# Nanobody swaps against a TfoX/Sxy family protein

The target is a TfoX/Sxy family protein from Betaproteobacteria.

Target sequence: MTFVHGLRVRGMFSGYGIFQEDCMFALIIADQLYFKADATTRIAFEAKGLHPFTYAARGKLVEVQYFEAPPEVFDEIDAMRLWVNKALLAAIGARKPKKASLDLTPH

Starting nanobody, numbered sequentially along the chain: QVQLVESGGGLVQAGGSLRLSCAASGAFFSLINITWFRQAPGKEREFVAAVKGVGGSTTYLPSVKGRFTISRDNAKNTVYLQMSSLKPEDTAVYYCGGSFVGASRYGGRIAYWGQGTQVTVSS

Predicted starting complex, target first:
């Protein structure tokens, strides 16, 4: 699939961002994989007991729309493909209407 | 499905060199950590070297550090193990194994294995 050929990794903040073309859809922080979610796909992560990445900024806890990867993605390529596709769709939608509030910008 | 195929093994005299290749087919190679293992007859499988897909960091078994170099070429979906100053003790079947980035939090399981390539170092 085309997303395999377009994947790029950039060093960021305290980890790495995973991009297809210029669209970041995943994060790696402390050797943990997180997938971009939207309001719809968030339900699927929560149903599995998966949590969003959270960080402190300017005295506030900021919950970002990147959730822990489901464990099955690490053993099953079809699961990885499914959840990567969900993340890509969420990331594309988020770039149009609003920007992420996460302070993970590349130079 | 990710498939891993090793090549480059053979017979070499002590002090010689070989380069092993681990070629991957399938998706997501850049997210896959590749680890080389070896197993001599009658012994347990032993870690040799690893390279992470993200960040590219490497680790080595102490007894091969300085003699072996692991590298990856994501454009060719291939990881190499350059072996130099080979000793009879390096004789083994060499395997490459693959695991996705992040798997370590779930037991660090190698999800994909190659068939192995024989390396024989004669004295």

Every structure here is predicted, and every effect comes from comparing computed interfaces, not from measurement.

## CDR1, CDR3 and the target's helices

Step 1 makes three swaps in the binder: Ala27Pro, Leu31Tyr and Gly102Leu. Leu31 rests against target Leu7 and Ile18, while Ala27 and Gly102 only graze the target. Introducing the three sharply lowers predicted affinity, and the starting design remains the baseline. No reliable pose emerges; the added bulk may crowd the interface, but no single swap can be blamed.

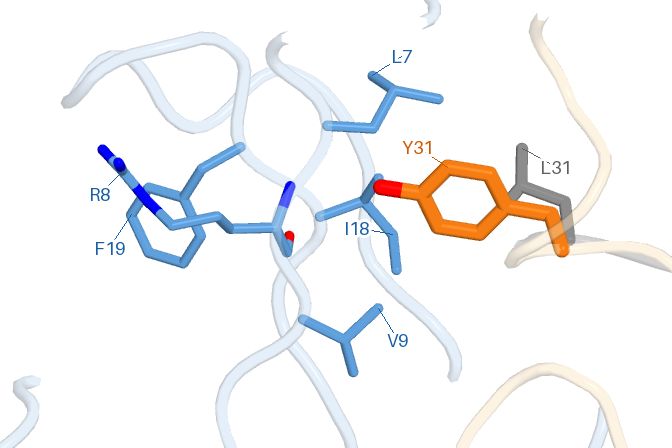
Leu31Tyr laid onto the earlier pose near target Leu7 and Ile18, with the old side chain gray, the new one orange and target residues blue. The close-ups each come from a single predicted structure, whose polar contacts are dashed; a bond that most other predictions lack is treated as absent in the text.

Step 2 tries Phe28Tyr and Ser30Phe in CDR1. Phe28 sits among target Phe3, Ile77, Met80, Arg81 and Val84, and Ser30 brushes target Leu7. With both swaps, the modelled complex is about as tight as before, so neither is kept. The pose shifts: Tyr28 holds the helical contacts but leaves target Phe3, and Phe30 reaches target Met1 and Ile18. Gains and losses may simply cancel.

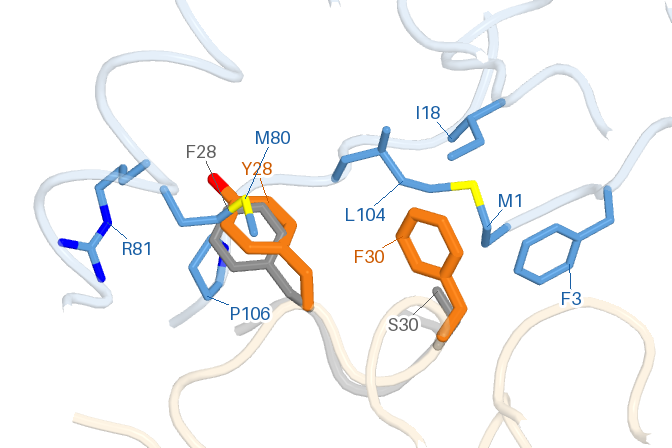
Phe28Tyr and Ser30Phe with target Met1, Phe3, Ile18, Met80 and Arg81.

Step 3 pairs Ser30Glu, beside target Leu7, with Gly108Lys, at a CDR3 position lacking steady contact. The predicted call: better, and this becomes the baseline. Glu30 only skims target Met1, but Lys108 lies against target Phe74 and forms a salt bridge with target Asp75. Lysine is the likelier contributor, since its hydrocarbon stem suits an aromatic neighbor and its positive tip suits a carboxylate.

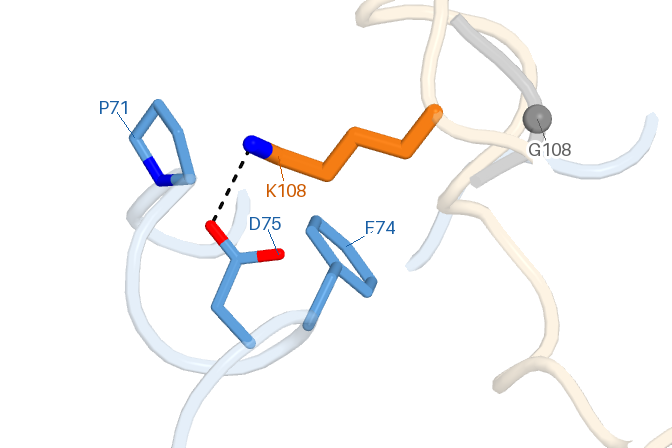
Gly108Lys with target Pro71, Phe74 and Asp75.

Step 4 brings in Ala27Asp and Ile32Met. Ala27 lightly touches target Ile77 and Arg81; Ile32 has no steady partner on the target. Introducing the pair raises predicted affinity, and both join the baseline. Asp27 forms a salt bridge with target Arg81, and binder Val2 now meets target Ile77. Met32 stays out of contact, so the new charge pair is the simplest explanation.

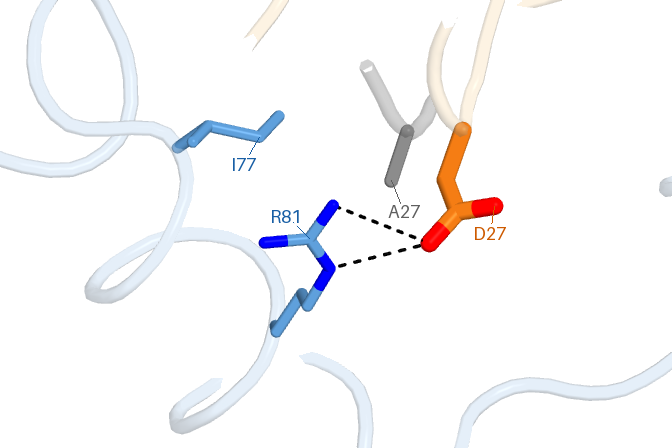
Ala27Asp with target Ile77 and Arg81.

Step 5 changes two aromatics, with Phe28Trp and Tyr106Lys. Phe28 occupies the patch around target Met80, while Tyr106 covers target Pro71 and Phe74 and hydrogen-bonds to the backbone of target Ala69. When these swaps are introduced, predicted binding is essentially no different, and the baseline stands. Trp28 keeps the helical contacts, and Lys106 retains only target Phe74. Position 28 seems to accept several aromatic rings.

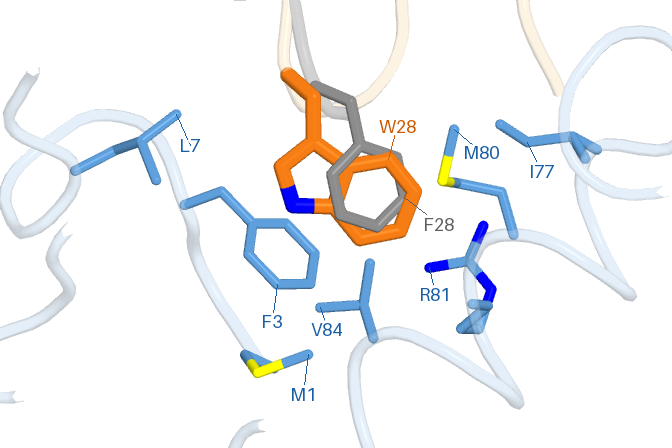
Phe28Trp with target Phe3, Ile77, Met80, Arg81 and Val84.

Step 6 applies Asp27Ala and Ala103Gly to residues that contact target Arg81 and Phe74, respectively. The call on predicted binding: worse, and both are dropped. The salt bridge disappears, and Gly103 hardly reaches target Phe74. Either the lost charge or the lost methyl group could account for the decline.

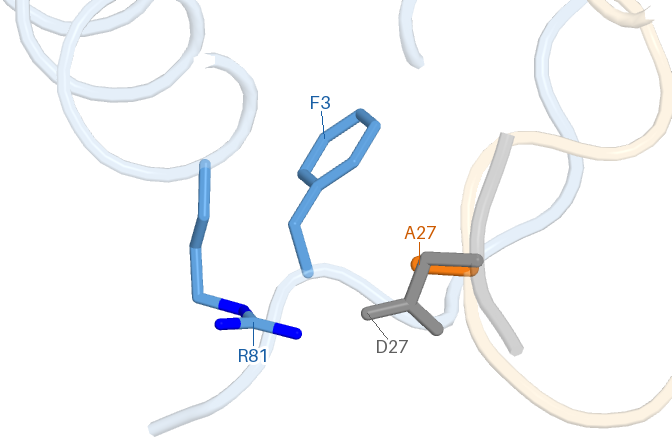
Asp27Ala with target Phe3 and Arg81.

Step 7 combines Phe28Gly, Phe100Leu and Tyr106Phe. All three original rings lie on the target's helices, with Phe100 against target Phe74, Ile77 and Met80. Introducing these swaps greatly reduces computed affinity, and the baseline holds. The variant cannot be placed with confidence. Removing the rings at 28 and 100 plausibly strips away much of the hydrophobic contact, though the individual costs are unknown.

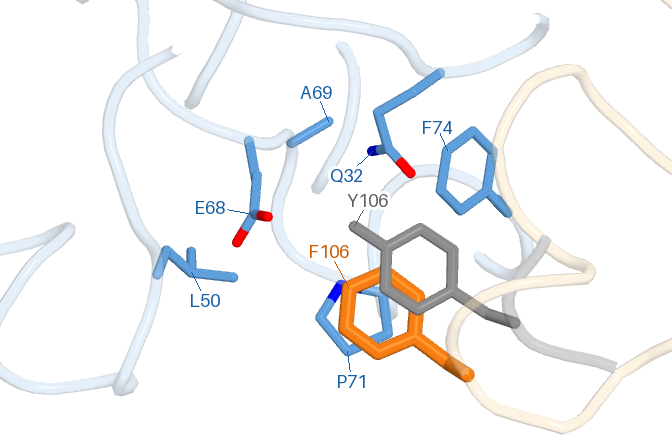
Tyr106Phe with target Ala69, Pro71 and Phe74.

Step 8 makes Ile34Met, Arg105Lys and Tyr112Glu. Ile34 has no lasting target contact, Arg105 leans on target Gln32 and hydrogen-bonds to the backbone of target Ala30, and Tyr112 skims target residues 74 to 77. With the three in place, the complex is predicted to be tighter, and this is the new baseline.

Lys105 only brushes target Gln32, and Met34 and Glu112 make no steady contact. The gains appear elsewhere: binder Ile110 settles against target Asp75, while binder Gln1 and Lys108 hydrogen-bond to the target backbone at Asp75 and Pro71, respectively. The benefit may be indirect, as the swapped residues' own contacts do not explain it.

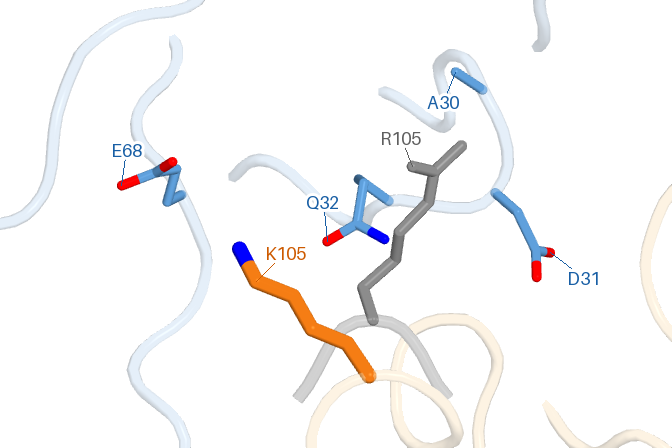
Arg105Lys with target Ala30, Asp31, Gln32 and Glu68.

## Around the target's strands

Step 9 tests Phe28Val and Val54Phe. Phe28 lies on the helical patch, and Val54, in CDR2, meets the target's strand residues Tyr16 and Ile28. The predicted call: far worse, so the baseline is unchanged. There is no trustworthy pose to inspect. Valine may be too small at 28, where aromatics are tolerated, or phenylalanine too large at 54, or both.

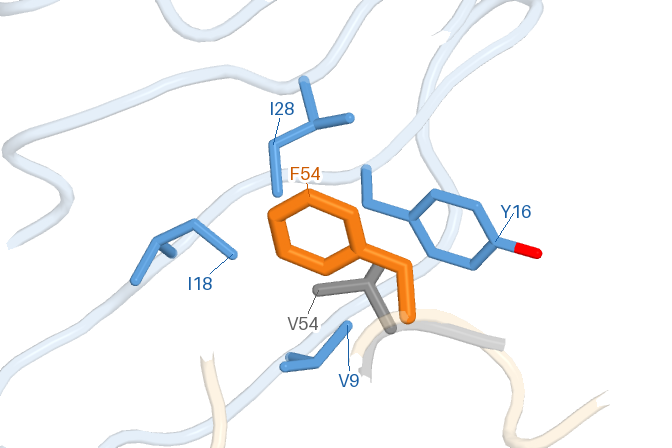
Val54Phe laid onto the earlier pose, with target Val9, Tyr16, Ile18 and Ile28.

Step 10 puts Gly102Arg and Tyr106Phe into CDR3. Gly102 grazes target Asp31 and Phe74, and Tyr106 covers target Pro71 and Phe74. Introducing them cuts expected affinity steeply, and neither is kept. Arg102 reaches target Phe74, but Phe106 loses the tyrosine's packing, and binder Val101 leaves target Ile28 and Asp31. As in step 1, a large residue at 102 may not fit without displacing its neighbors, although neither step isolates it.

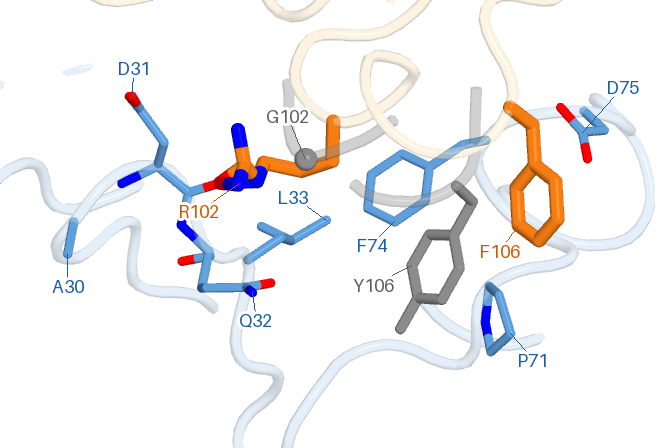
Gly102Arg and Tyr106Phe with target Asp31, Pro71, Phe74 and Asp75.

Step 11 combines Asp27Ala, Glu30Ser and Val101Ile. Asp27 pairs with target Arg81, Glu30 has no steady contact, and Val101 rests on target Ile28 and Asp31. When these are introduced, the modelled complex is much weaker, and the baseline stays. The salt bridge at 27 is gone, Ile101 keeps only target Ile28, and binder Gln1 and Lys108 lose their hydrogen bonds to the target backbone. A lost charge pair may be compounded by a poorer fit of CDR3.

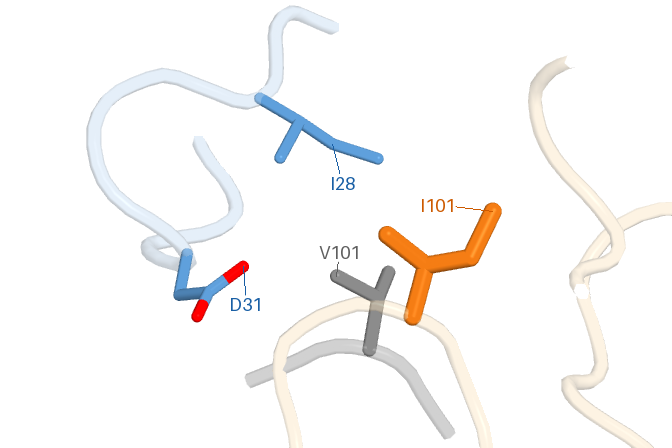
Val101Ile with target Ile28 and Asp31.

Step 12 tries Glu30Gly and Val54Ile. Glu30 is free of steady contact, while Val54 sits on target Tyr16 and Ile28. The computed call: far worse, and both are discarded. Ile54 trades target Ile28 for Val9 as the pose shifts. CDR3 gains backbone hydrogen bonds to target Asp31 and Leu33, but the binder loses those to target Pro71 and Asp75. Extra bulk at 54 or a more flexible CDR1 could be responsible; new hydrogen bonds do not guarantee a net gain.

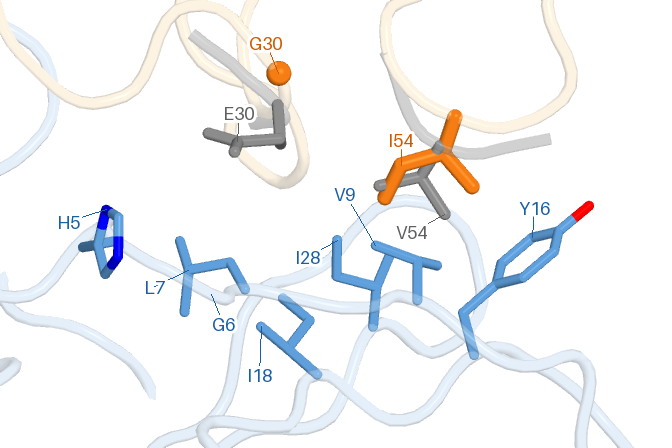
Val54Ile and Glu30Gly with target Leu7, Val9, Tyr16, Ile18 and Ile28.

## The charged contacts and their surroundings

Step 13 makes Asp27Ala and Lys108Gly, at the residues that form salt bridges with target Arg81 and Asp75. Introducing them decreases predicted affinity, so the baseline remains. Both bridges vanish, as does the hydrogen bond to target Pro71, and the small replacements make only glancing contact. This fits the inference from steps 3 and 4 that complementary charges help here.

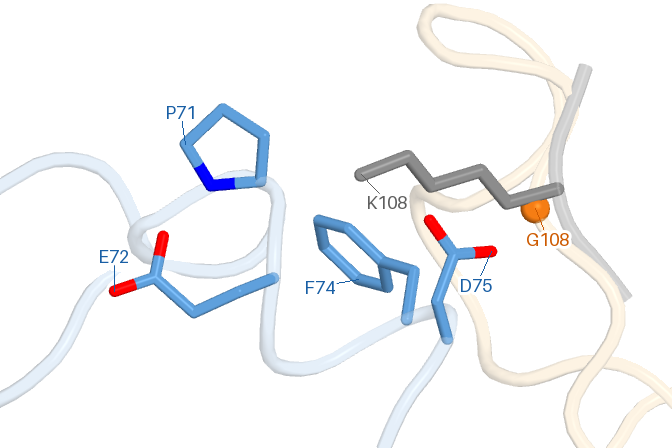
Lys108Gly with target Pro71, Glu72, Phe74 and Asp75.

Step 14 repeats Asp27Ala and Val101Ile, this time leaving Glu30 alone. The old partners are again target Arg81 for Asp27, and target Ile28 and Asp31 for Val101. With this pair, the predicted complex is far weaker, and it is set aside. Ala27 touches target Phe3, and Ile101 again loses target Asp31. The large drop in step 11 therefore does not require Glu30Ser. Because Asp27Ala accompanies milder losses in steps 6 and 13, isoleucine's extra carbon is probably costly at 101.

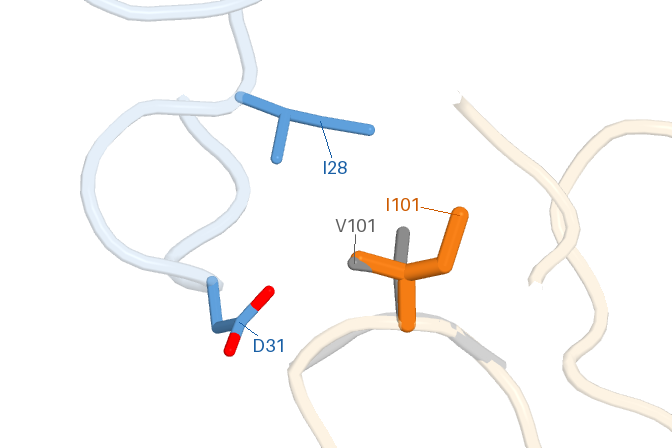
Val101Ile beside target Ile28 and Asp31.

Step 15 introduces Lys52Tyr and Ile110Val. Lys52, in CDR2, just reaches target Asp31, and Ile110 lies along target Asp75, Glu76 and Ile77. The call on predicted affinity: far worse, and neither carries forward. Neither new residue holds a steady target contact. The cost could come from lost packing at 110, from removing a positive charge near target Asp31, or from both.

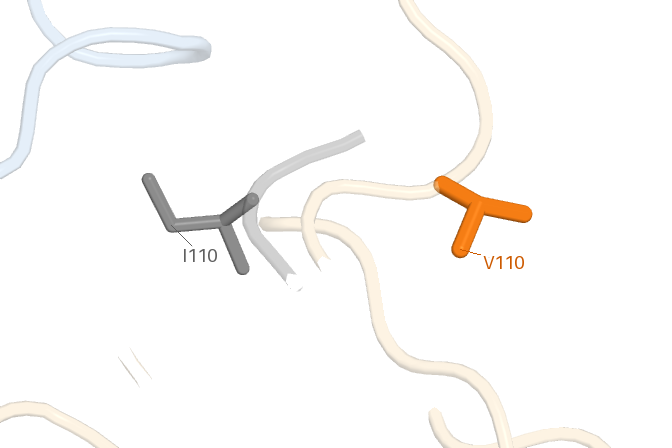
Ile110Val, with the old binder laid onto the new pose and no target residue close enough to draw.

Step 16 pairs Ile110Val with Lys108Gly, changing two residues that both contact target Asp75. Introducing them lowers modelled affinity, and the baseline is retained. Gly108 loses the salt bridge, while Val110 keeps target Asp75 and Ile77 but not Glu76. Valine can evidently still reach the target, which suggests that Lys52Tyr contributes to the larger loss in step 15.

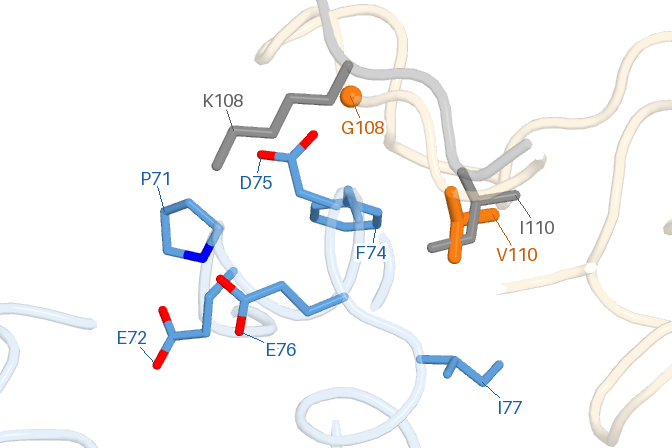
Ile110Val and Lys108Gly with target Pro71, Phe74, Asp75, Glu76 and Ile77.

Step 17 makes Glu30Asn, Gly55Leu and Tyr106Val. Glu30 has no steady partner, Gly55 brushes target Tyr16, and Tyr106 spans target Pro71 and Phe74. When all three are introduced, the complex is predicted to be weaker, and none is kept. Leu55 gains packing against target Tyr16, but binder Val54 loses target Ile28, and Val106 reaches only target Phe74. Since step 5 tolerates a similar loss at 106, crowding in CDR2 may share the responsibility.

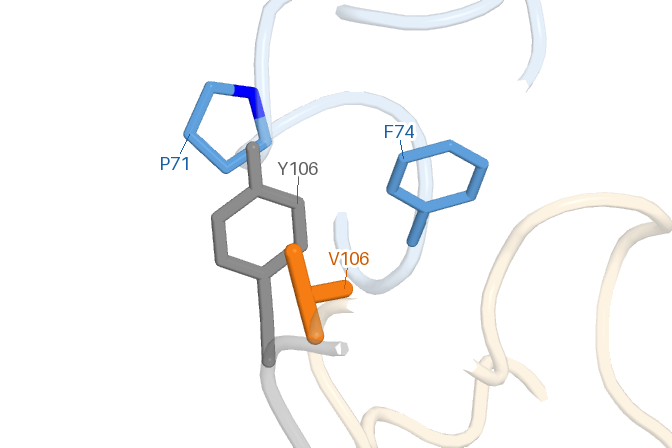
Tyr106Val with target Pro71 and Phe74.

## The whole interface

The best design is the baseline from step 8, which is predicted to bind far better than the start. It carries Ala27Asp, Ser30Glu, Ile32Met, Ile34Met, Arg105Lys, Gly108Lys and Tyr112Glu.

Final sequence: QVQLVESGGGLVQAGGSLRLSCAASGDFFELMNMTWFRQAPGKEREFVAAVKGVGGSTTYLPSVKGRFTISRDNAKNTVYLQMSSLKPEDTAVYYCGGSFVGASKYGKRIAEWGQGTQVTVSS

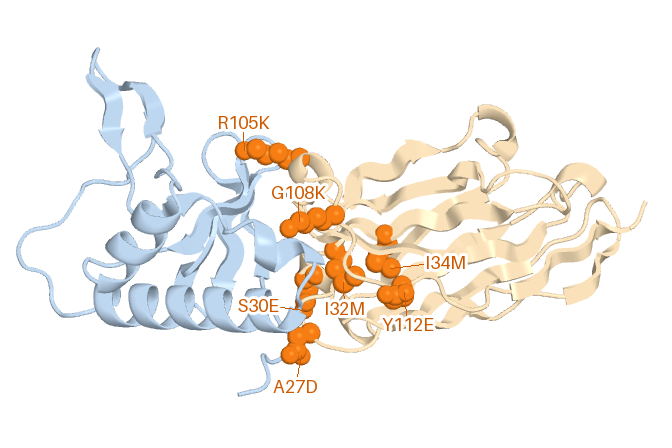
The final complex, with the target pale blue, the binder pale orange and side chains that differ from the start as orange spheres.

The predictions favor a binder that covers the target's helices with hydrophobic side chains. That means an aromatic at 28 against target Ile77, Met80 and Val84, with Phe100, Ala103 and Tyr106 gathered around target Phe74, and Ile110 along target residues 75 to 77. They also favor complementary charges beside this patch: an acid at 27 for target Arg81 and a lysine at 108 for target Asp75.

Toward the target's strands, the predictions favor modest aliphatic side chains: Leu31 on target Ile18, Val54 on target Tyr16 and Ile28, and Val101 on target Ile28 and the nearby Asp31. They argue against enlarging binder positions 31, 54, 101 or 102, removing the rings at 28 and 100, replacing Lys52 with tyrosine, shortening Ile110 or giving up the salt bridges. Because the swaps come in groups, each single-position preference remains an inference.